Molecular recognition of a DUF4936 protein by a nanobody

The target was a DUF4936 domain-containing protein from Rhodocyclales, or possibly one domain of it: MNLSHYYIYYPVRIGLEADLARALYNALAELQAQTGIAGRVLRKADDPWTWMEIYENVTDVPAFDAALEQAIEHHGLLRFVDEGGRRHTERFVPCA

The starting design was a nanobody (VHH): QVQLVESGGGSVQAGGSLRLSCAASGSSISTYAMGWYRQAPGKQRELVAAIKPNGRTEYADFVKGRFTISRDNAKNTVYLQMNSLKPEDTAVYYCKATGYPGPGSLDTVDYWGQGTQVTVSS

The predicted pose of the binder on its target:
Amino acid sequence: MNLSHYYIYYPVRIGLEADLARALYNALAELQAQTGIAGRVLRKADDPWTWMEIYENVTDVPAFDAALEQAIEHHGLLRFVDEGGRRHTERFVPCA
Amino acid sequence: QVQLVESGGGSVQAGGSLRLSCAASGSSISTYAMGWYRQAPGKQRELVAAIKPNGRTEYADFVKGRFTISRDNAKNTVYLQMNSLKPEDTAVYYCKATGYPGPGSLDTVDYWGQGTQVTVSS
């Protein structure tokens, strides 16, 4: 079983935190319905304006990538990222 | 609970400088986004400058490089250095702290100071 794990982090604009939370949890519900993958959201303890999305145990990478891109567009997630910042997407696989 | 007290306001001639301070108590501001706002008579309160815990800053367009926000977490204090002051900068200046009340919260909480008057004469 080829499992991929996604760790996605970005700087969040001051004042948009509640709007992001609402849009992001709606995007997570959409992704779960389409892909079966339940995401998690964290914020950095020493800098709470850095957020992380975690999606683990992805078996169909092309399908998940397409669904994620669609959810980002549908829910307008890029508008919450600081000017000059970006969503950093890192995909990991098991070492062994 | 965070309490904020502004100081350093006063009267100055156009072209002069002032340094505002915002002393925080009750909690460390190290994980708070801090900001300065101003309100002139009959106008709405508007953002002047903000600074995140990671040090990234935001400035209103009217600042045009004249003001600098900074933080000193060891002194639990935030500053606004105001240079090249104009009569249009005359206002009450307020400090704001924005933070999460706990790890499970999805919303932030805002705390405001009572303000310090800045008056710039021609």

Residues are numbered sequentially along each chain, not by an antibody convention. All structures were predicted, and every binding outcome was computed from them rather than measured.

The site on the target combined the nonpolar and aromatic surfaces of Ile14, Tyr25, Pro48, Trp49 and Trp51 with the basic Arg43 and the acidic Glu17, Asp47, Asp82 and Glu83. The nanobody met it with all three complementarity-determining regions (CDRs). Each step was compared with the baseline, the best design up to that point.

Step 1. In silico, the T108I variant's affinity declined relative to the baseline. Thr108, in the binder's CDR3, had rested against the target's Glu17. Isoleucine kept the branched shape but added bulk and removed the hydroxyl, perhaps a poor exchange beside a carboxylate. The variant could not be placed reliably on the target, and the starting design remained the baseline.

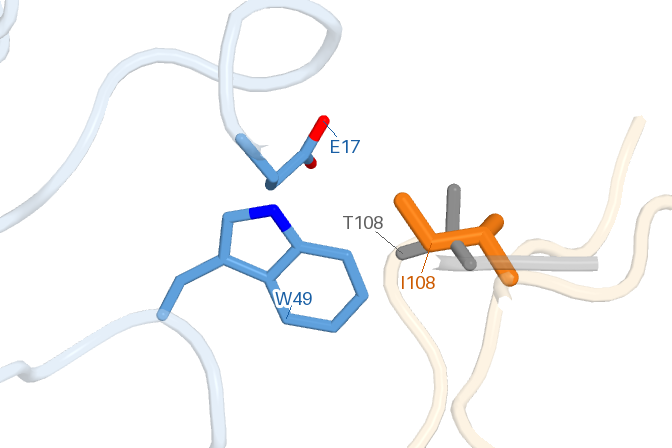
T108I near the target's Glu17 and Trp49, with the old side chain gray, the new one orange and target residues blue, as in all close-ups. In every panel, a dashed line is a polar contact in that particular model; the text follows the consensus of the predictions, so the two can differ.

Step 2. As a result of A33Y, predicted affinity fell. The binder's Ala33, in CDR1, had fitted against the target's Ile14 and Trp49. Tyrosine left the binding geometry uncertain, possibly because its ring could not enter a space suited to a methyl group. The mutation was dropped.

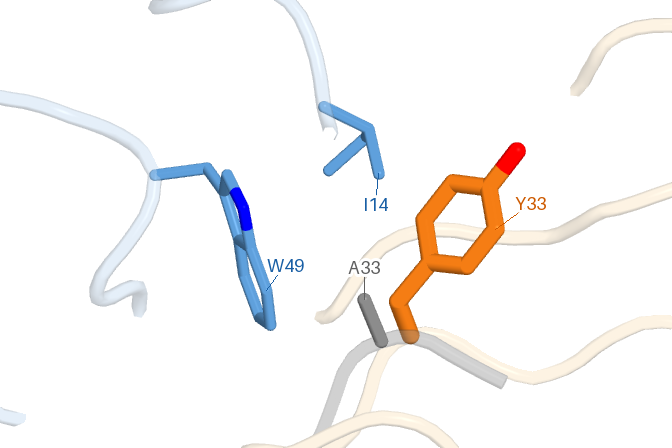
A33Y with the target's Ile14 and Trp49.

Step 3. By the model's reckoning, the T108N variant was a far weaker binder than the baseline. Threonine's contact with the target's Glu17 gave way to an ill-defined complex. Asparagine can donate hydrogen bonds yet fared worse than isoleucine, suggesting that polarity could not substitute for threonine's shape. Thr108 stayed.

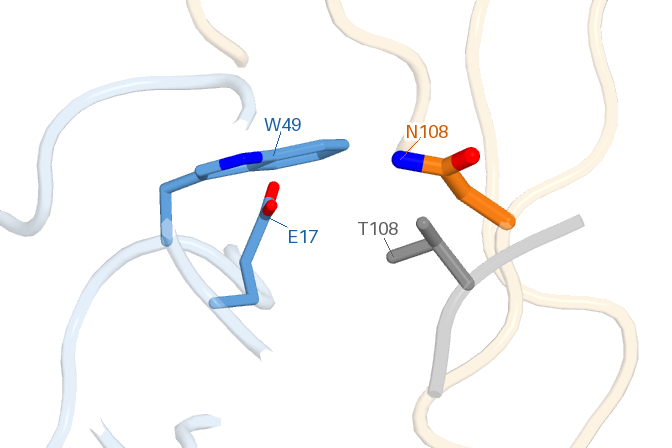
T108N with the target's Glu17 and Trp49.

Step 4. The sequence containing T31K was predicted to bind about as tightly as the baseline. Thr31, in the binder's CDR1, had touched the target's Asp46. Lysine formed no salt bridge with that acid and only grazed the target's Pro48 and Trp49. Elsewhere, the binder's Glu58 gained a hydrogen bond to the backbone of the target's Ile14. With no net benefit, the mutation was not adopted.

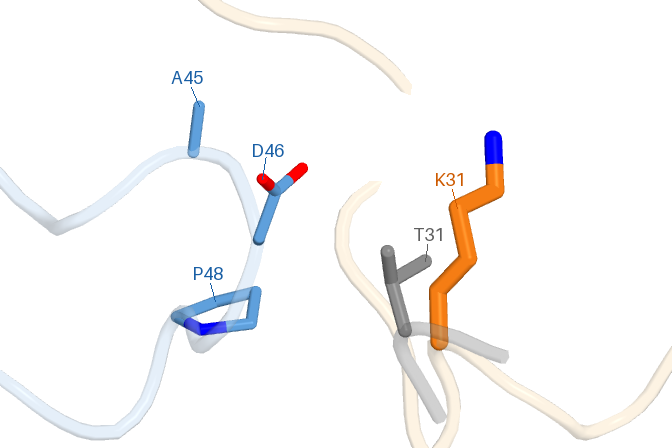
T31K with the target's Ala45, Asp46 and Pro48.

Step 5. The computed consequence of P103W for complex formation was a loss. Pro103, in the binder's CDR3, had brushed the target's Arg43. An indole can stack against arginine, but this one found no lasting contact, and the loop may have missed proline's conformational restraint. The baseline stood.

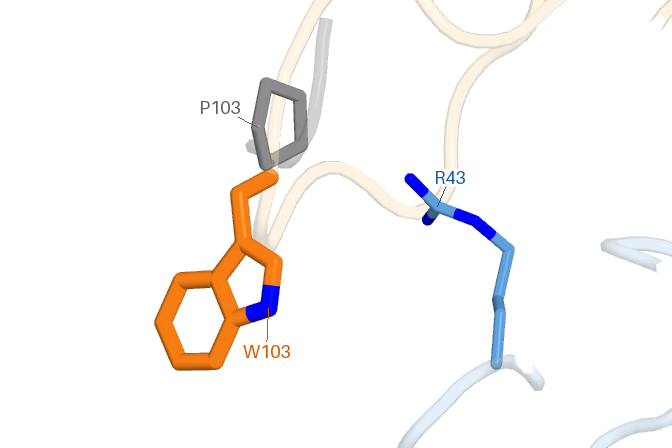
P103W with the target's Arg43.

Step 6. In silico, the affinity of T31W+P53F fell far below the baseline's. The binder's Thr31 had lain against the target's Asp46, and its Pro53, in CDR2, against the target's Trp49. With large aromatics at both positions, no dependable binding mode emerged. Crowding was plausible, but neither mutation could be singled out, and both were dropped.

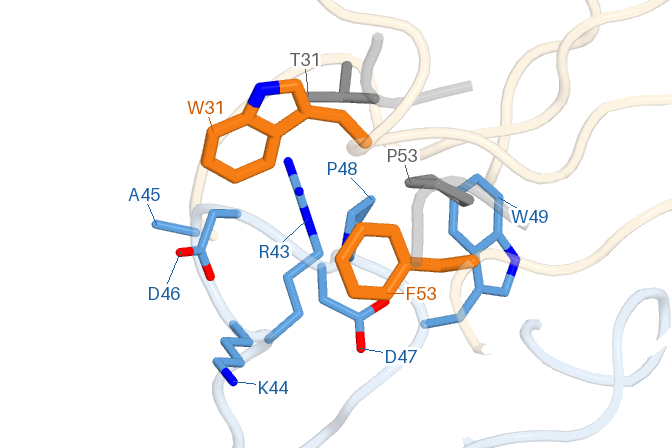
T31W+P53F with the target's Arg43 through Trp49.

Step 7. With Y32P, predicted affinity was essentially neither gained nor lost. Tyrosine and proline at this CDR1 position both only skimmed the target's Trp49, so the aromatic ring apparently contributed little. The binder's Glu58 again gained a hydrogen bond to the backbone of the target's Ile14. The baseline was unchanged.

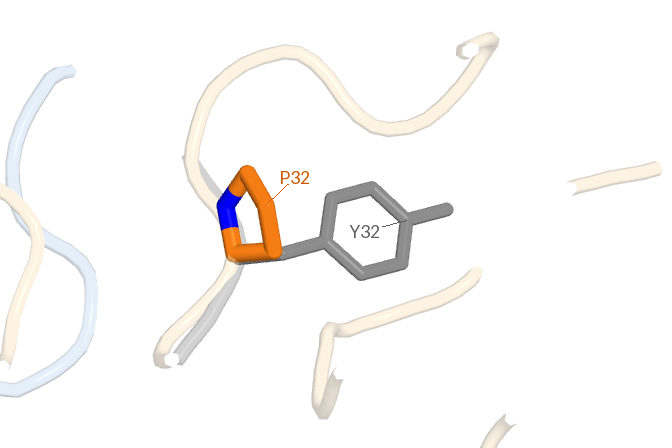
Y32P, with no target residue near enough to be drawn.

Step 8. By the model's reckoning, P53G made a much weaker binder. Proline's ring had lain against the target's Trp49, a favorable pairing of an aliphatic ring with an aromatic face. Glycine removed that surface and freed the CDR2 backbone, and either effect could explain why the complex became poorly defined. Pro53 was retained.

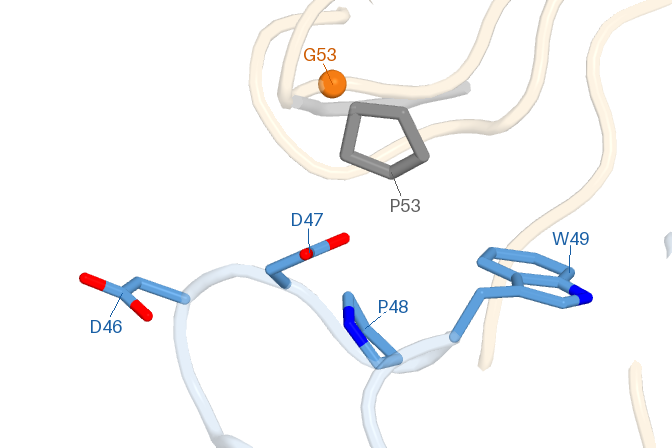
P53G with the target's Asp46, Asp47, Pro48 and Trp49.

Step 9. The sequence containing E58Q was predicted to bind more tightly than the baseline. Glu58, in the binder's CDR2, had held a negative charge near the target's Asp82. Glutamine, similar in size but neutral, nestled against the target's Ile14 and hydrogen-bonded to its backbone. Such a bond had brought no net gain in steps 4 and 7, so relief of repulsion and closer packing were the likelier causes. The E58Q variant became the baseline.

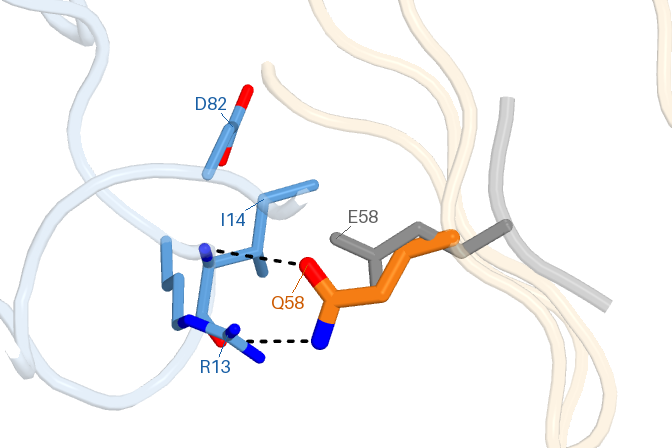
E58Q with the target's Arg13, Ile14 and Asp82.

Step 10. For A33M+P103I, the computed consequence was a large loss. The binder's Ala33 had fitted against the target's Ile14 and Trp49, while its Pro103 had only brushed the target's Arg43. The variant had no trustworthy placement. Methionine may have crowded the interface, or isoleucine may have unsettled CDR3, but the two effects could not be separated. Both mutations were discarded.

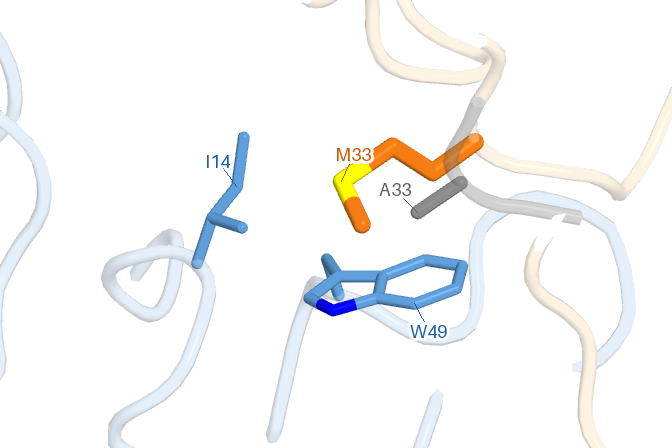
A33M with the target's Ile14 and Trp49.

Step 11. In silico, the affinity of A33S+P53R declined steeply. The binder's Ala33 and Pro53 had both contacted the target's Trp49, with Ala33 also reaching its Ile14 and Pro53 its Asp47. A hydroxyl and a long cationic chain may have suited this largely nonpolar patch poorly, despite the nearby acid. The binding geometry was unresolved and neither mutation could be blamed alone, so the baseline stood.

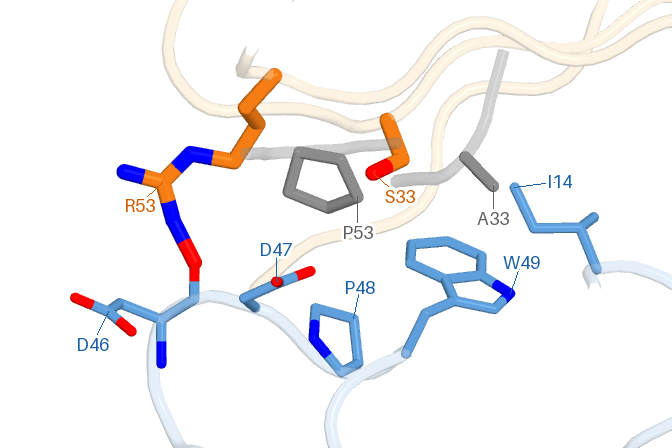
A33S+P53R with the target's Ile14 and Asp46 through Trp49.

Step 12. As a result of G99L+Y100P, both in CDR3, predicted affinity decreased. Gly99 had grazed the target's Trp49, whereas leucine made no persistent contact. Proline still met the target's Arg43, Pro48 and Trp49, as Tyr100 had. The backbone hydrogen bond to Arg43 passed from the binder's Gly102 to its Pro101, and the binder's Thr31 and Pro53 lost touch with the target's Asp46 and Asp47, respectively. The pair seemed to have reshaped the loop unfavorably and was not kept.

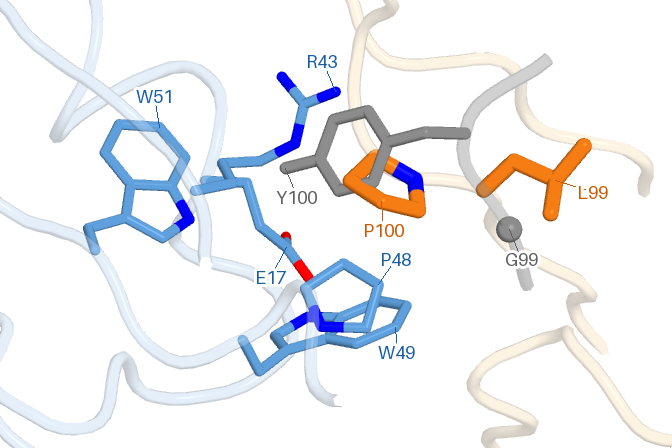
G99L+Y100P with the target's Glu17, Arg43, Pro48, Trp49 and Trp51.

Step 13. By the model's reckoning, the N54H variant was about as good a binder as the baseline. Asn54, in CDR2, had touched and hydrogen-bonded to the target's Asp47. Histidine kept the contact but bonded instead to the backbone of the target's Asp46, which it also lay against. The binder's Ala50 reached the target's Ile14, while its Thr31 and Pro53 again lost their contacts with the two aspartates. The exchanges apparently balanced, and Asn54 stayed.

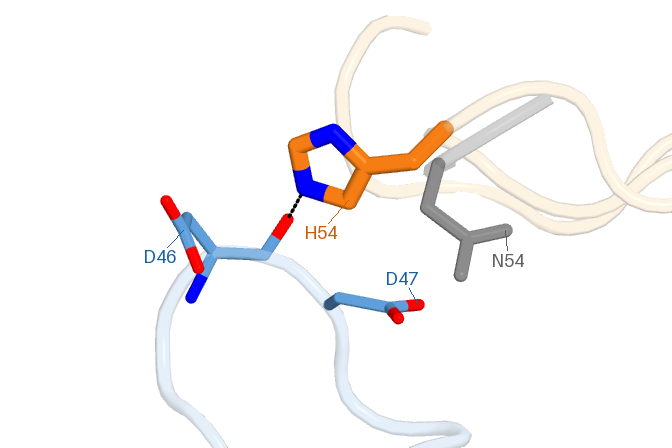
N54H with the target's Asp46 and Asp47.

Step 14. The sequence containing P101R+G102S was predicted to bind more tightly. Neither proline nor arginine at CDR3 position 101 engaged the target steadily, and serine preserved glycine's backbone hydrogen bond to the target's Arg43. However, the neighboring Tyr100 of the binder gained hydrogen bonds to the target's Trp51 and Pro48 backbone. The changes at the binder's Ala50, Thr31 and Pro53 seen in step 13 recurred, so the distinguishing feature was probably a better-seated Tyr100. Neither mutation could be credited alone, and both joined E58Q in the new baseline.

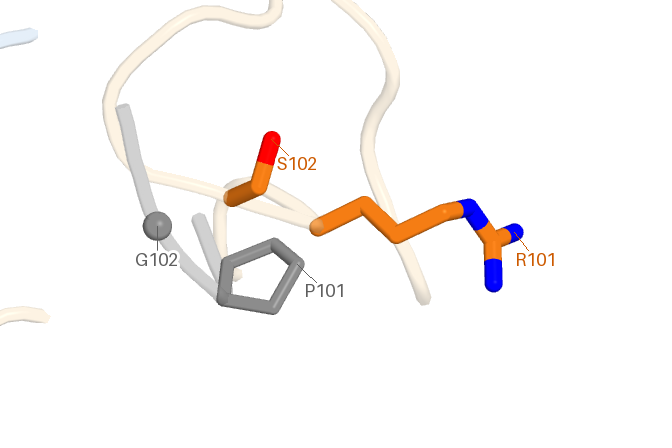
P101R+G102S, with no target residue near enough to be drawn.

Step 15. The computed consequence of Y100T was a large loss. The binder's Tyr100 had lain against the target's Arg43, Pro48 and Trp49 while making its newly acquired hydrogen bonds. Threonine also carries a hydroxyl, but presumably lacked the reach and surface to do the same work. No reliable complex was obtained, and tyrosine was retained.

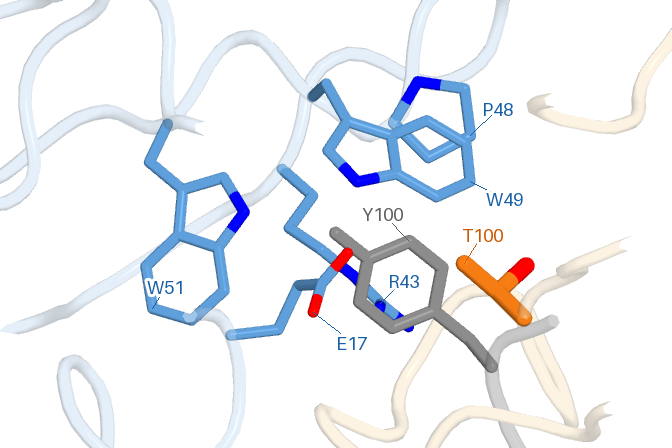
Y100T with the target's Glu17, Arg43, Pro48, Trp49 and Trp51.

Step 16. In silico, the affinity of T31V+Y100R dropped far below the baseline's. The binder's Thr31 by then only skimmed the target's Trp49, whereas its Tyr100 was extensively engaged. Arginine would have replaced that ring with a positive charge near the target's Arg43, making it the likelier cause, although the pair did not isolate it. The variant's placement was uncertain, and both mutations were dropped.

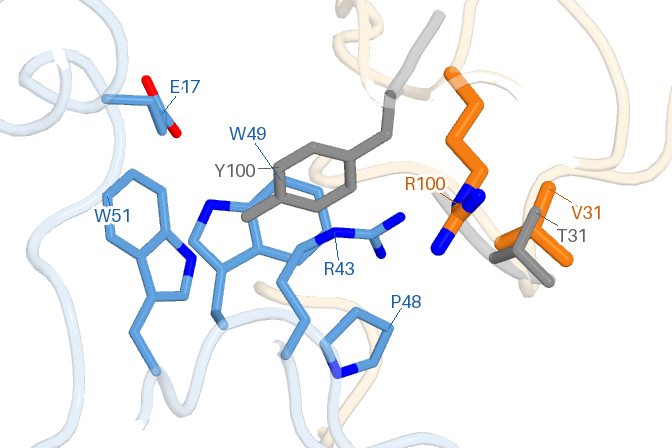
T31V+Y100R laid onto the earlier design's pose, with the target's Glu17, Arg43, Pro48, Trp49 and Trp51.

Step 17. As a result of R56G+Q58W, predicted affinity was reduced. Arg56, in the binder's CDR2, had formed a salt bridge with the target's Asp82 and a hydrogen bond to its Glu83 backbone, and glycine kept neither. Tryptophan gave up glutamine's bond and packing with the target's Ile14 for glancing contacts with its Arg13, Asp82 and Glu83. Either loss could have contributed, and the baseline stood.

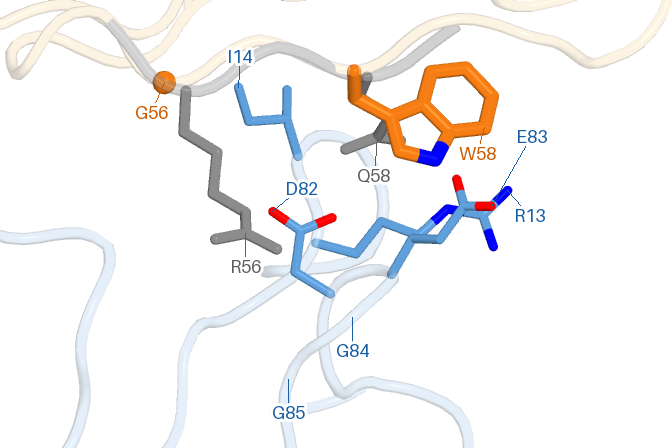
R56G+Q58W with the target's Arg13, Ile14 and Asp82 through Gly85.

Step 18. By the model's reckoning, the T108Q variant was a far weaker binder. Glutamine turned threonine's contact with the target's Glu17 into a hydrogen bond, and the binder's Pro53 and Arg56 gained contacts with the target's Asp47 and Pro11, respectively. Yet the binder's Ala50 and Gln58 left the target's Ile14, and its Tyr100 lost the bond to the target's Pro48. The longer side chain appeared to have shifted the whole interface, and it was rejected.

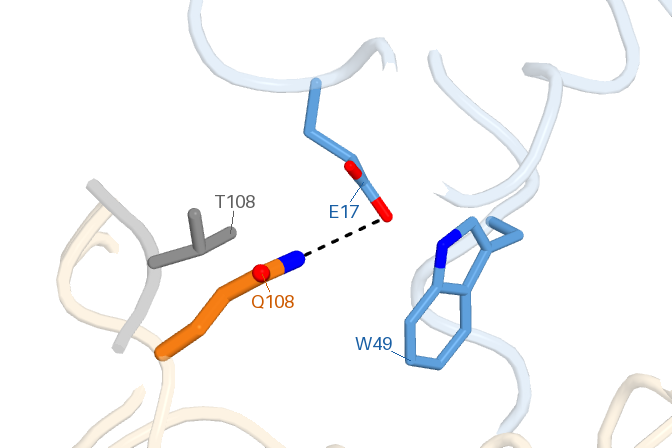
T108Q with the target's Glu17 and Trp49.

Step 19. The sequence containing T108Y was predicted to bind much more loosely. Tyrosine kept threonine's contact with the target's Glu17 and extended to its Trp49. The binder's Tyr100, however, lost Trp49 and traded its hydrogen bond with the target's Trp51 for one with Arg43, to which the binder's Ser102 no longer bonded. The added ring seemed to have displaced Tyr100, and threonine was kept.

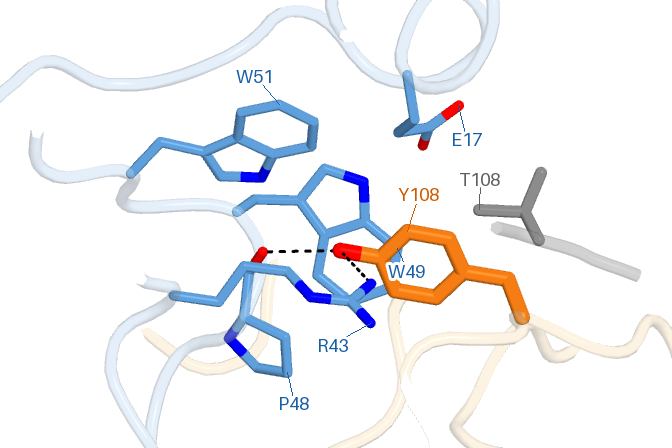
T108Y with the target's Glu17, Arg43, Pro48, Trp49 and Trp51.

The best design carried E58Q+P101R+G102S. It was predicted to bind far better than the starting design, although its modelled interface was only moderately certain.

Its sequence was: QVQLVESGGGSVQAGGSLRLSCAASGSSISTYAMGWYRQAPGKQRELVAAIKPNGRTQYADFVKGRFTISRDNAKNTVYLQMNSLKPEDTAVYYCKATGYRSPGSLDTVDYWGQGTQVTVSS

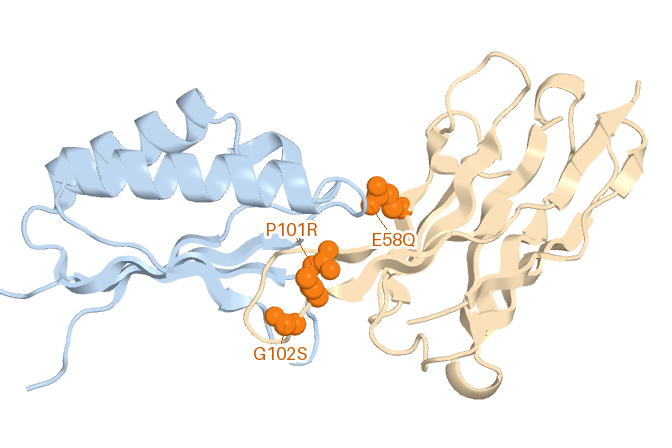
The whole final complex, with the target pale blue, the binder pale orange and the side chains that differ from the start as orange spheres.

The predictions favored compact nonpolar side chains around the target's Ile14 and Trp49, supplied by the binder's Ala33, Ala50 and Pro53. Near the target's Asp82, they favored a neutral amide over an acid at binder position 58, alongside the salt-bridging Lys52 and Arg56, though neither of these was tested alone. Binder position 54 accepted either asparagine or histidine beside the target's Asp47.

In the binder's CDR3, the favored arrangement had Tyr100 among the target's Arg43, Pro48, Trp49 and Trp51, supported by the Arg101 and Ser102 pair. The backbone of binder residues 102, 103 and 105 bonded to the target's Arg43, and the binder's untested Leu106 covered a patch including the target's Ala21, Tyr25, Val41 and Trp51. The small, branched Thr108 outperformed every alternative tried opposite the target's Glu17. The predictions argued against bulk at binder positions 33 and 108, against replacing Pro53, Tyr100 or Pro103, and against adding a local contact at the cost of established ones.